The target is a bAvd-like domain-containing protein from the Patescibacteria group: MIDQLIIFQKIYDLYLYTHRMVARFPKAQRFLLSNALLKTNMEMIRLTVIANSKPDRRAEQKKISVNLDLFRVYVRVAKDVGFLSIKKYGVVAEKINEIGRLLNAWMRVSRL

The starting binder is an antibody Fv with a heavy and a light chain: VH: QVQLQQSGAELSKPGASVKMSCKASGYIFTEYAIHWIKQRPGQGLEWIGYILPEIGATEYNQNFKDKATLTADKSSSTAYMELSSLTSEDSAVYYCARGSYYFAYWGQGTTLTVSS VL: DIQLTQSPSSLAVSAGDNVTMSCKSSQSLFDEDAQKDALAWYQQKPGQSPKLLIYWASTRYSGVPDRFTGSGSGTDFTLTISRVQVEDLAIYYCHQYLDLDTFGGGTKLEIK

Predicted complex (target, then binder):
Amino acid sequence: MIDQLIIFQKIYDLYLYTHRMVARFPKAQRFLLSNALLKTNMEMIRLTVIANSKPDRRAEQKKISVNLDLFRVYVRVAKDVGFLSIKKYGVVAEKINEIGRLLNAWMRVSRL
Amino acid sequence: QVQLQQSGAELSKPGASVKMSCKASGYIFTEYAIHWIKQRPGQGLEWIGYILPEIGATEYNQNFKDKATLTADKSSSTAYMELSSLTSEDSAVYYCARGSYYFAYWGQGTTLTVSS
Amino acid sequence: DIQLTQSPSSLAVSAGDNVTMSCKSSQSLFDEDAQKDALAWYQQKPGQSPKLLIYWASTRYSGVPDRFTGSGSGTDFTLTISRVQVEDLAIYYCHQYLDLDTFGGGTKLEIK
């Protein structure tokens, strides 16, 4: 079951967190950056589901990695333009780093 | 295992500066914030500030903005705090701690004594 | 600035007693992004560094005995120690991490 996969749980939780976070962005300036954050996170959810359904999942895992890197960049942009405090940036960065470690572990096991 | 190893006790004179260190091991240093906390003898905990080593960003308690300077060296996985213009009020134990929210890992503390 | 007021400042009890101590915040500690109250409790034994007991108001940190219970929400928080033992002699601090960081003044627990 996809629900038992730890990395899926963390990506799903990140989406819920992000959904609440972008709701607090200044309304007049949020639409492009908020959409980028949510869309990138939704794509990671989609790719994790696909990767879990197949024996050869390396292509999907690489795409998850790319989307995680993009998400990190967009979170930093949000901090640099003043939508996120330095503390909130650090909190989200820790969540991203945890997912990155889980993805790396998943990729290592999948090669075997 | 996560460890924060702090530098040894310091004895300083009023008006001087001191720089103490917090060496991290057992995790990727740039992935977590490092906080600094002051505790004067027989008194409570007072938050000083934090640094995000990845980007060098800092935030300070207003009471420490002109007192403390936080830096980090990624290559040695070490965070630093420099205290300037020392007075007897700066005599305390100083802790470093890891976390963006709550502090699960603490250093052993560095004792600073400022004597005339 | 969020201020934390702990009470009582000290108390002395017999081993086996149940103990309750309070931490009150000048404003709500509810983190809208995390959907949790941003409050932690620490134990500091004489000559030692503080140790994390409770985070997110009620979540017990790994390895902490279940006789330590955190409760409360919003502005009012409580640490309860059931069947107090001699090794529980310490000062207990609350810590808010919603907006920067603040510690309460501490509650000293003595065992008769």
């Amino acid at each position: 079951m996809i629900d038992q996969l730890i990395i899926f749980q963390k990506i799903y939780d990140l989406y819920l967190y992000t959904h609440r976070m972008v709701a607090r962005f200044p309304k007049a300036q949020r639409f492009l950056l908020s959409n980028a954050l949510l869309k990138t996170n939704m794509e990671m959810i989609r790719l994790t589901v696909i990767a879990n359904s197949k024996p050869d999942r390396r292509a999907e895992q690489k795409k998850i990695s790319v989307n995680l890197d993009l998400f990190r960049v967009y979170v930093r942009v949000a901090k640099d333009v003043g939508f996120l405090s330095i503390k909130k940036y650090g909190v989200v960065a820790e969540k991203i780093n945890e997912i990155g470690r889980l993805l790396n572990a998943w990729m290592r096991v999948s090669r075997l | 295992q996560v460890q924060l190893q702090q530098s040894g006790a310091e004895l300083s004179k009023p008006g001087a500066s001191v720089k103490m260190s917090c060496k991290a091991s057992g995790y990727i240093f740039t992935e977590y914030a490092i906080h600094w906390i002051k505790q004067r003898p027989g008194q409570g905990l007072e938050w000083i500030g934090y640094i995000l080593p990845e980007i060098g960003a800092t935030e300070y308690n207003q009471n420490f903005k002109d007192k403390a300077t936080l830096t980090a060296d990624k290559s040695s996985s070490t965070a630093y705090m420099e205290l300037s213009s020392l007075t007897s009020e700066d005599s305390a134990v100083y802790y470093c701690a890891r976390g963006s929210y709550y502090f699960a890992y603490w250093g052993q503390g560095t004792t600073l004594t400022v004597s005339s | 600035d969020i201020q934390l007021t702990q009470s009582p400042s000290s108390l002395a009890v017999s081993a086996g007693d149940n103990v309750t101590m309070s931490c009150k915040s000048s404003q709500s500690l509810f983190d809208e992004d995390a959907q949790k109250d941003a409050l932690a409790w620490y134990q500091q034994k004489p000559g030692q560094s503080p140790k994390l007991l409770i985070y997110w108001a009620s979540t017990r940190y790994s390895g902490v005995p279940d006789r330590f219970t955190g409760s409360g929400s919003g502005t009012d928080f409580t640490l309860t120690i059931s069947r107090v033992q001699v090794e529980d002699l310490a000062i207990y601090y609350c810590h808010q991490y919603l907006d920067l960081d603040t510690f309460g003044g501490g509650t000293k627990l003595e065992i008769k």

The site is helical, formed by target Y17, R20, M21 and R24 and a stretch from R76 to R101. It mixes many basic side chains with hydrophobic I86 and V91 and acidic E94. Numbering runs sequentially along each chain. Every structure and every effect of a mutation here is computed rather than measured. Each candidate is compared with the parent sequence, the best design so far.

## Heavy 32, light 34

Do Y to S at heavy position 32 and A to M at light position 34 strengthen predicted binding? No, it roughly matches the parent sequence. Serine gives up packing on target E94 and a hydrogen bond to target R101, but hydrogen bonds to E94. Methionine rests against target Y17, which alanine only grazes. These changes may offset each other, and neither is kept.

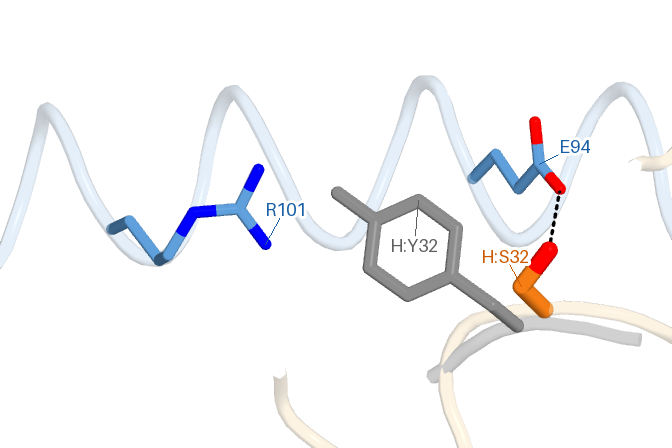
Heavy Y to S at position 32 near target E94 and R101, with the old side chain gray, the new one orange and target residues blue. Dashes in these pictures mark polar contacts in a single prediction; the text goes by what most predictions agree on, which may be fewer bonds.

## Heavy 100, light 33

Are S to K at heavy position 100 and D to Y at light position 33 a predicted gain, a loss or neutral? A large loss, with no reliable complex modelled. In the parent sequence, the serine hydrogen bonds to target E94, and the aspartate forms salt bridges with target R24 and K88. Lysine may be too long, while tyrosine removes the complementary charge.

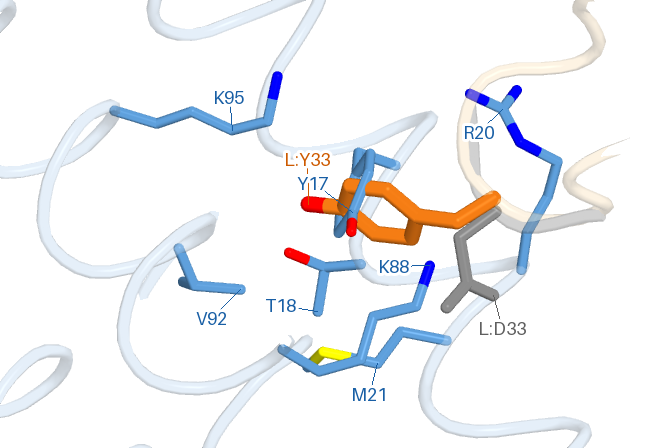
Light D to Y at position 33, overlaid on the parent pose near target Y17, R20, M21 and K88.

## Heavy 100 and light 33 again

Does predicted binding go up, go down or stay flat with S to H at heavy position 100 and D to T at light position 33? Far down, again without a trustworthy pose. Threonine is close to aspartate in size but cannot form its salt bridges, and histidine may crowd the serine's place beside target V91.

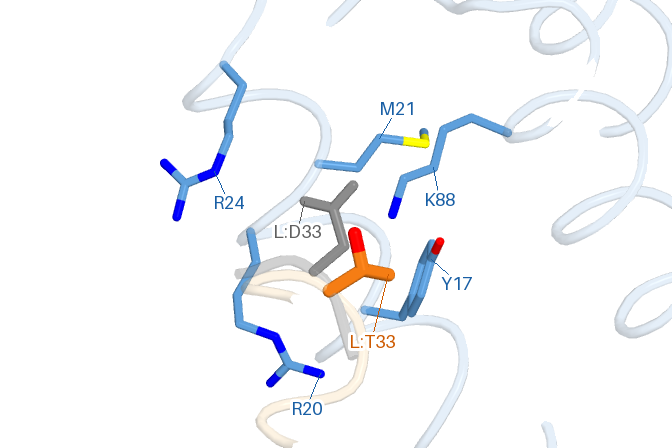
Light D to T at position 33, overlaid on the parent pose near target R20, R24 and K88.

## Heavy 32, light 33

Is predicted binding impaired by Y to F at heavy position 32 and D to E at light position 33? Not at all; it improves, and both mutations enter the parent sequence. Phenylalanine still lies against target E94, though the hydrogen bond to target R101 goes. Glutamate preserves the salt bridges and the packing on target Y17 and M21. The contacts do not explain the gain.

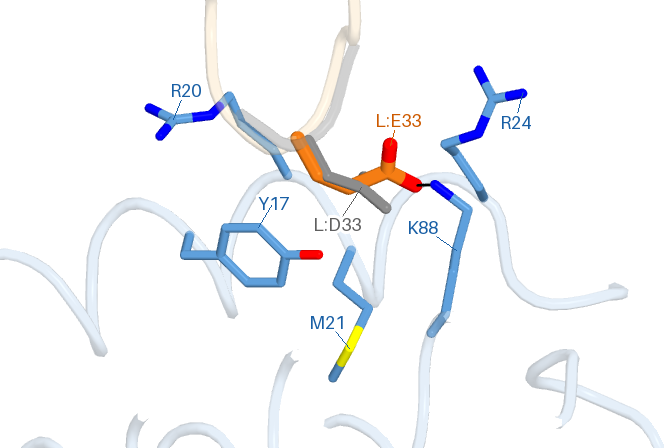
Light D to E at position 33 among target Y17, R20, M21, R24 and K88.

## Light 31 and 33

Is predicted binding lost with D to M at light position 31 and E to L at light position 33? Yes, it declines sharply, leaving no dependable pose. Light D31 only brushes target K88 in this parent, but light E33 pairs with both K88 and R24. Hydrophobic replacements probably leave these positive charges poorly compensated.

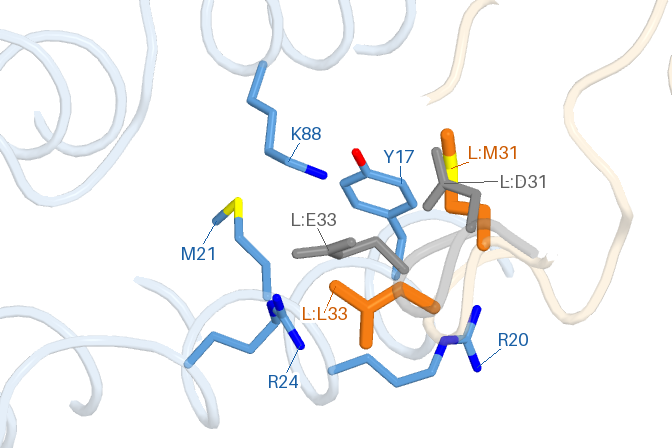
Light D to M at position 31 and E to L at position 33, overlaid on the parent pose near target R24 and K88.

## Heavy 54 and 101

Is there a predicted penalty from E to D at heavy position 54 and Y to V at heavy position 101? None; binding is expected to improve, and both are kept. The shorter side chains ease away from target Y89 and V91 respectively, giving up a hydrogen bond to Y89. Meanwhile heavy I55 gains packing on target R76, and heavy S100 on target E94. Trimming may let these neighbours settle closer.

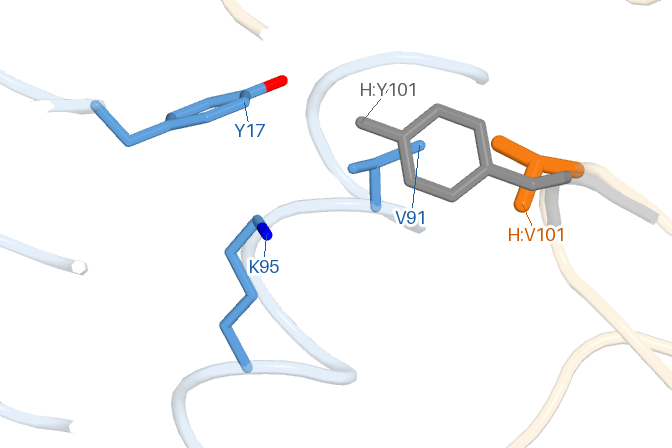
Heavy Y to V at position 101 near target Y17, V91 and K95.

## Heavy 52, light 34

Do L to I at heavy position 52 and A to L at light position 34 bring stronger predicted binding? No, it weakens greatly. Heavy L52 covers target I86, Y89 and G90, whereas isoleucine, which branches nearer the backbone, keeps only Y89. Heavy I55 also loses target K79. Light L34 gains packing on target Y17, apparently too little to compensate.

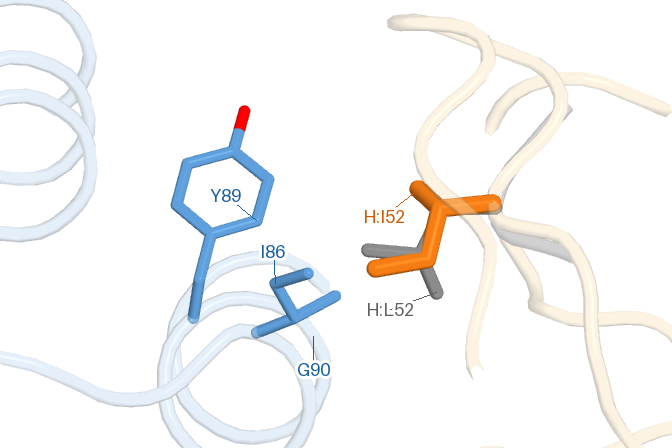
Heavy L to I at position 52 beside target I86, Y89 and G90.

## Heavy 100, light 31

How should we label S to R at heavy position 100 with D to I at light position 31: gain, loss or neutral? A large predicted loss, with no convincing placement. The serine nestles against target G90, V91 and E94, where arginine may not fit despite E94's opposite charge. Isoleucine also removes the salt bridge that light D31 now makes with target K88.

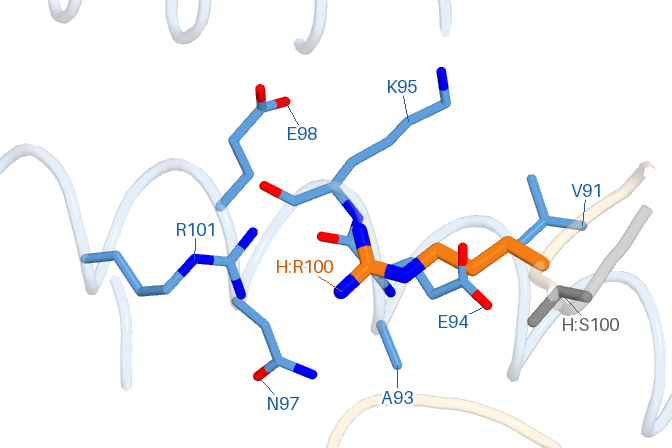
Heavy S to R at position 100, overlaid on the parent pose near target V91, E94 and N97.

## Heavy 99, light 97

Up, down or flat: where does predicted binding go after G to S at heavy position 99 and Y to F at light position 97? About flat, so neither is kept. The new serine hydrogen bonds to target E94, but neighbouring heavy S100 loses its bond to the backbone of target G90. Light 97 bonds to target K87 through its backbone, which needs no tyrosine hydroxyl.

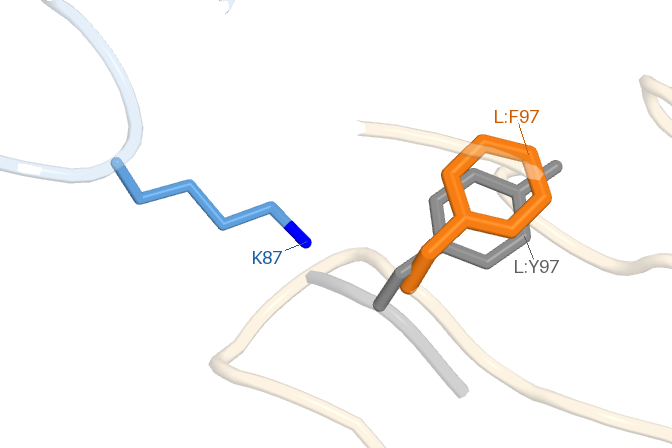
Light Y to F at position 97 beside target K87.

## Heavy 59, light 35

Do E to I at heavy position 59 and Q to W at light position 35 impair predicted binding? Yes, severely. Isoleucine adds target K87 to its contact with I86, and tryptophan, like glutamine, rests on target R20. Yet heavy Y50 loses its packing on I86, and heavy I55 and light E32 lose theirs on target R76 and R24. Losing an acid near K87 or adding bulk may unsettle the wider fit.

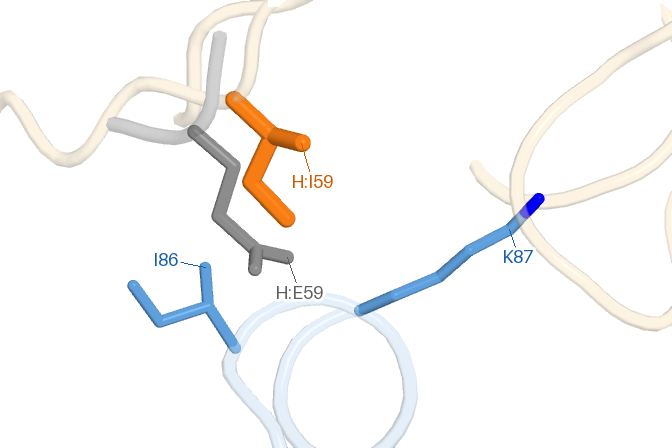
Heavy E to I at position 59 beside target I86 and K87.

## Light 33 and 34

Do we lose predicted binding with E to D at light position 33 and A to D at light position 34? No, we gain, and both carry forward. Position 33 returns to aspartate with its contacts intact. Light D34 lies against target Y17 and adds a salt bridge to target K95, which the earlier methionine and leucine could not offer. That bridge plausibly helps, though the mutations are not tested separately.

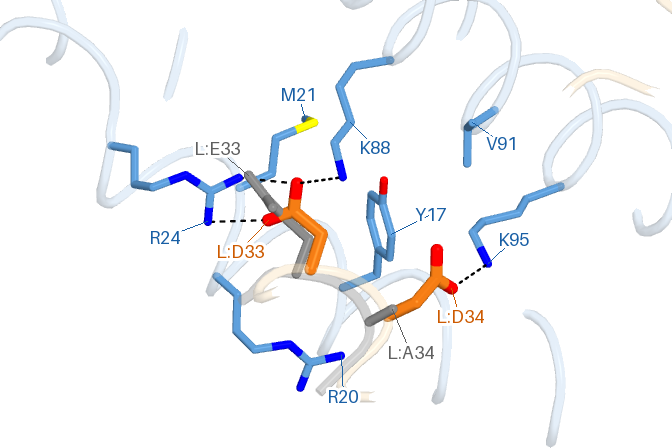
Light E to D at position 33 and A to D at position 34 near target Y17, R24, K88 and K95.

## Light 32 and 37

Is any penalty predicted for E to Q at light position 32 and D to N at light position 37? None, and no bonus either, so the parent sequence stands. Position 32 only skims target R20 and R24 before and after, and position 37 has no lasting contact. Acids without a close partner seem dispensable here.

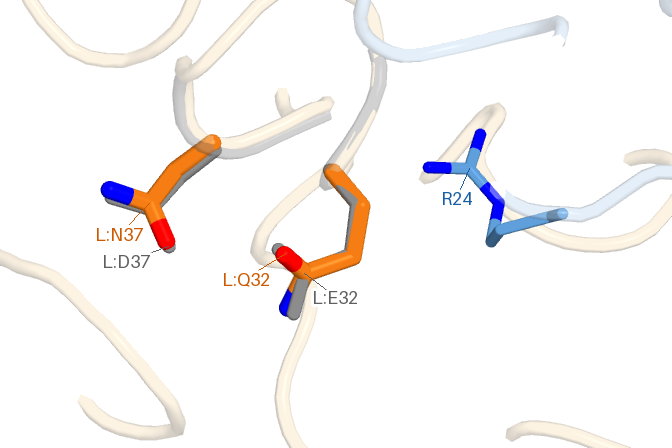
Light E to Q at position 32 and D to N at position 37, shown with target R24.

## Heavy 52, light 33

Is stronger binding expected from L to T at heavy position 52 and D to G at light position 33? No, far weaker, with no reliable pose. Threonine offers less hydrophobic surface to target I86 and Y89, and glycine has no side chain for target R24 and K88. Either could account for the drop.

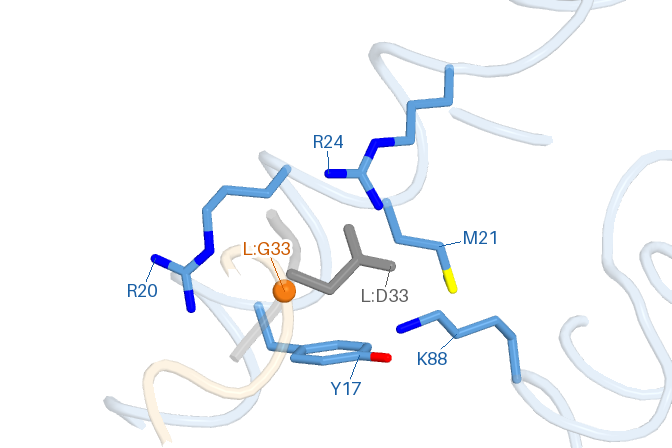
Light D to G at position 33 near target R20, R24 and K88.

## Heavy 32 and 55

Gain, loss or neutral: what is predicted for F to H at heavy position 32 and I to Y at heavy position 55? A large loss. Tyrosine keeps the packing on target R76 and Y89 and adds a hydrogen bond to R76, while histidine hardly reaches target E94, where phenylalanine sits. That loosening may matter, but serine at 32 was tolerated earlier, so the cause is unclear.

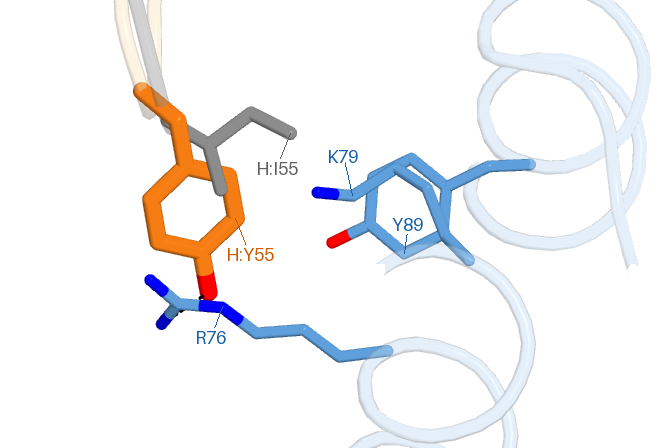
Heavy I to Y at position 55 near target R76, K79 and Y89.

## Heavy 99, light 33

Does predicted binding rise, fall or hold after G to E at heavy position 99 and D to W at light position 33? It falls steeply, and the pose becomes uncertain. Glutamate would put a negative charge near target E94, which glycine merely grazes. Tryptophan replaces the acid serving target R24 and K88 with a bulky, uncharged ring.

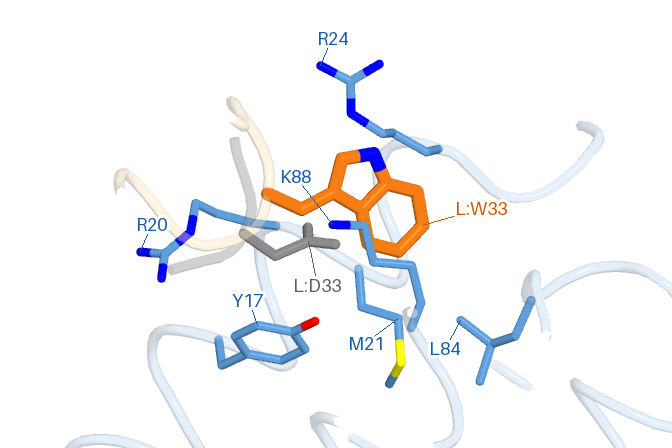
Light D to W at position 33 near target Y17, R20, R24 and K88.

## Heavy 52 and 100

Is modelled binding impaired by L to R at heavy position 52 and S to Y at heavy position 100? Yes, greatly, and no credible pose emerges. Arginine brings charge to the hydrophobic contact with target I86 and Y89, while tyrosine probably overfills the serine's space by target G90 and V91.

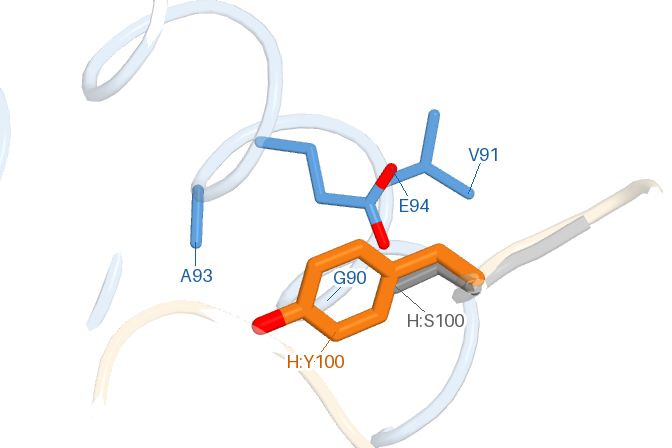
Heavy S to Y at position 100, overlaid on the parent pose near target G90, V91 and E94.

## Heavy 29, light 32

Is predicted binding lost with F to L at heavy position 29 and E to Q at light position 32? No, it improves, and both are kept. Neither position engages the target closely. Elsewhere, the backbone of heavy A33 gains a hydrogen bond to target E94, while heavy Y50 and light L100 lose contacts with target K87. Since the glutamine appeared in a neutral candidate earlier, leucine may be adjusting its loop, but its effect is not isolated.

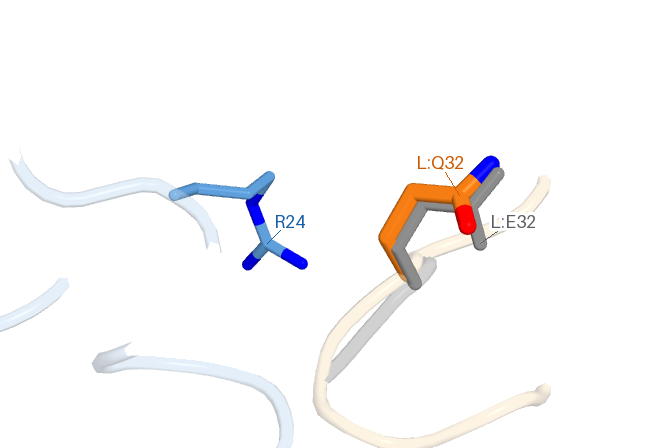
Light E to Q at position 32 near target R24.

## Heavy 32, light 34

Do F to M at heavy position 32 and D to T at light position 34 carry a predicted penalty? Yes, a large one, without a dependable pose. Methionine removes the ring resting on target E94, and threonine cannot keep the salt bridge to target K95. Either may contribute, and neither is kept.

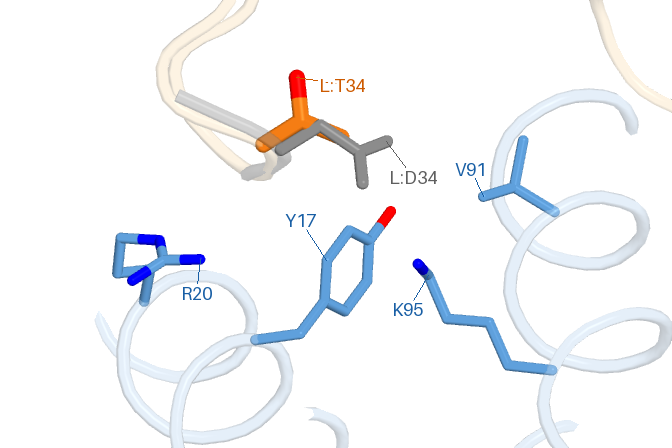
Light D to T at position 34 near target Y17 and K95.

## The resulting design

The best design carries heavy L29, F32, D54 and V101 with light Q32 and D34, and is predicted to bind far better than the start: VH: QVQLQQSGAELSKPGASVKMSCKASGYILTEFAIHWIKQRPGQGLEWIGYILPDIGATEYNQNFKDKATLTADKSSSTAYMELSSLTSEDSAVYYCARGSVYFAYWGQGTTLTVSS VL: DIQLTQSPSSLAVSAGDNVTMSCKSSQSLFDQDDQKDALAWYQQKPGQSPKLLIYWASTRYSGVPDRFTGSGSGTDFTLTISRVQVEDLAIYYCHQYLDLDTFGGGTKLEIK

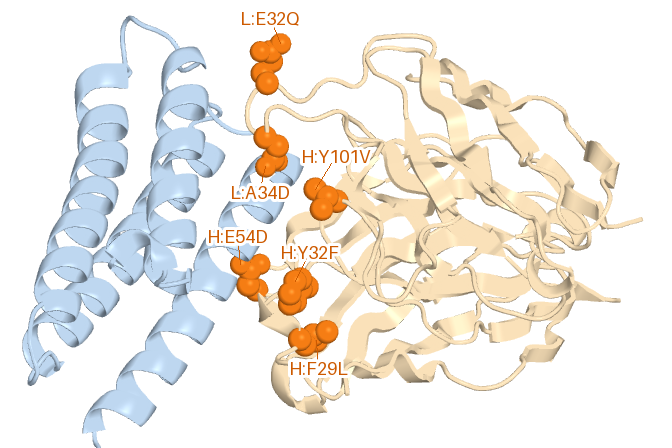
The final complex, with the target pale blue, the binder pale orange and side chains that differ from the start as orange spheres.

Because mutations come in pairs, the preferences at single positions are inferences. The predictions favor acids in the first light loop: D31 for target K88, aspartate or glutamate at 33 for target R24 and K88, and D34 for target K95. Light D101 likewise pairs with target K87, and heavy E31 with target R101.

On the heavy chain, they favor leucine at 52 and isoleucine at 55, which with Y50 cover the surface around target I86 and Y89. Near target V91 and E94, they favor a small hydrogen bonding serine at heavy 100, with phenylalanine at heavy 32 resting on E94.

They argue against removing the charge at light 33, enlarging heavy 100 or replacing heavy L52, since every such candidate fares far worse. An added contact alone does not ensure a predicted gain, especially when the surrounding fit suffers.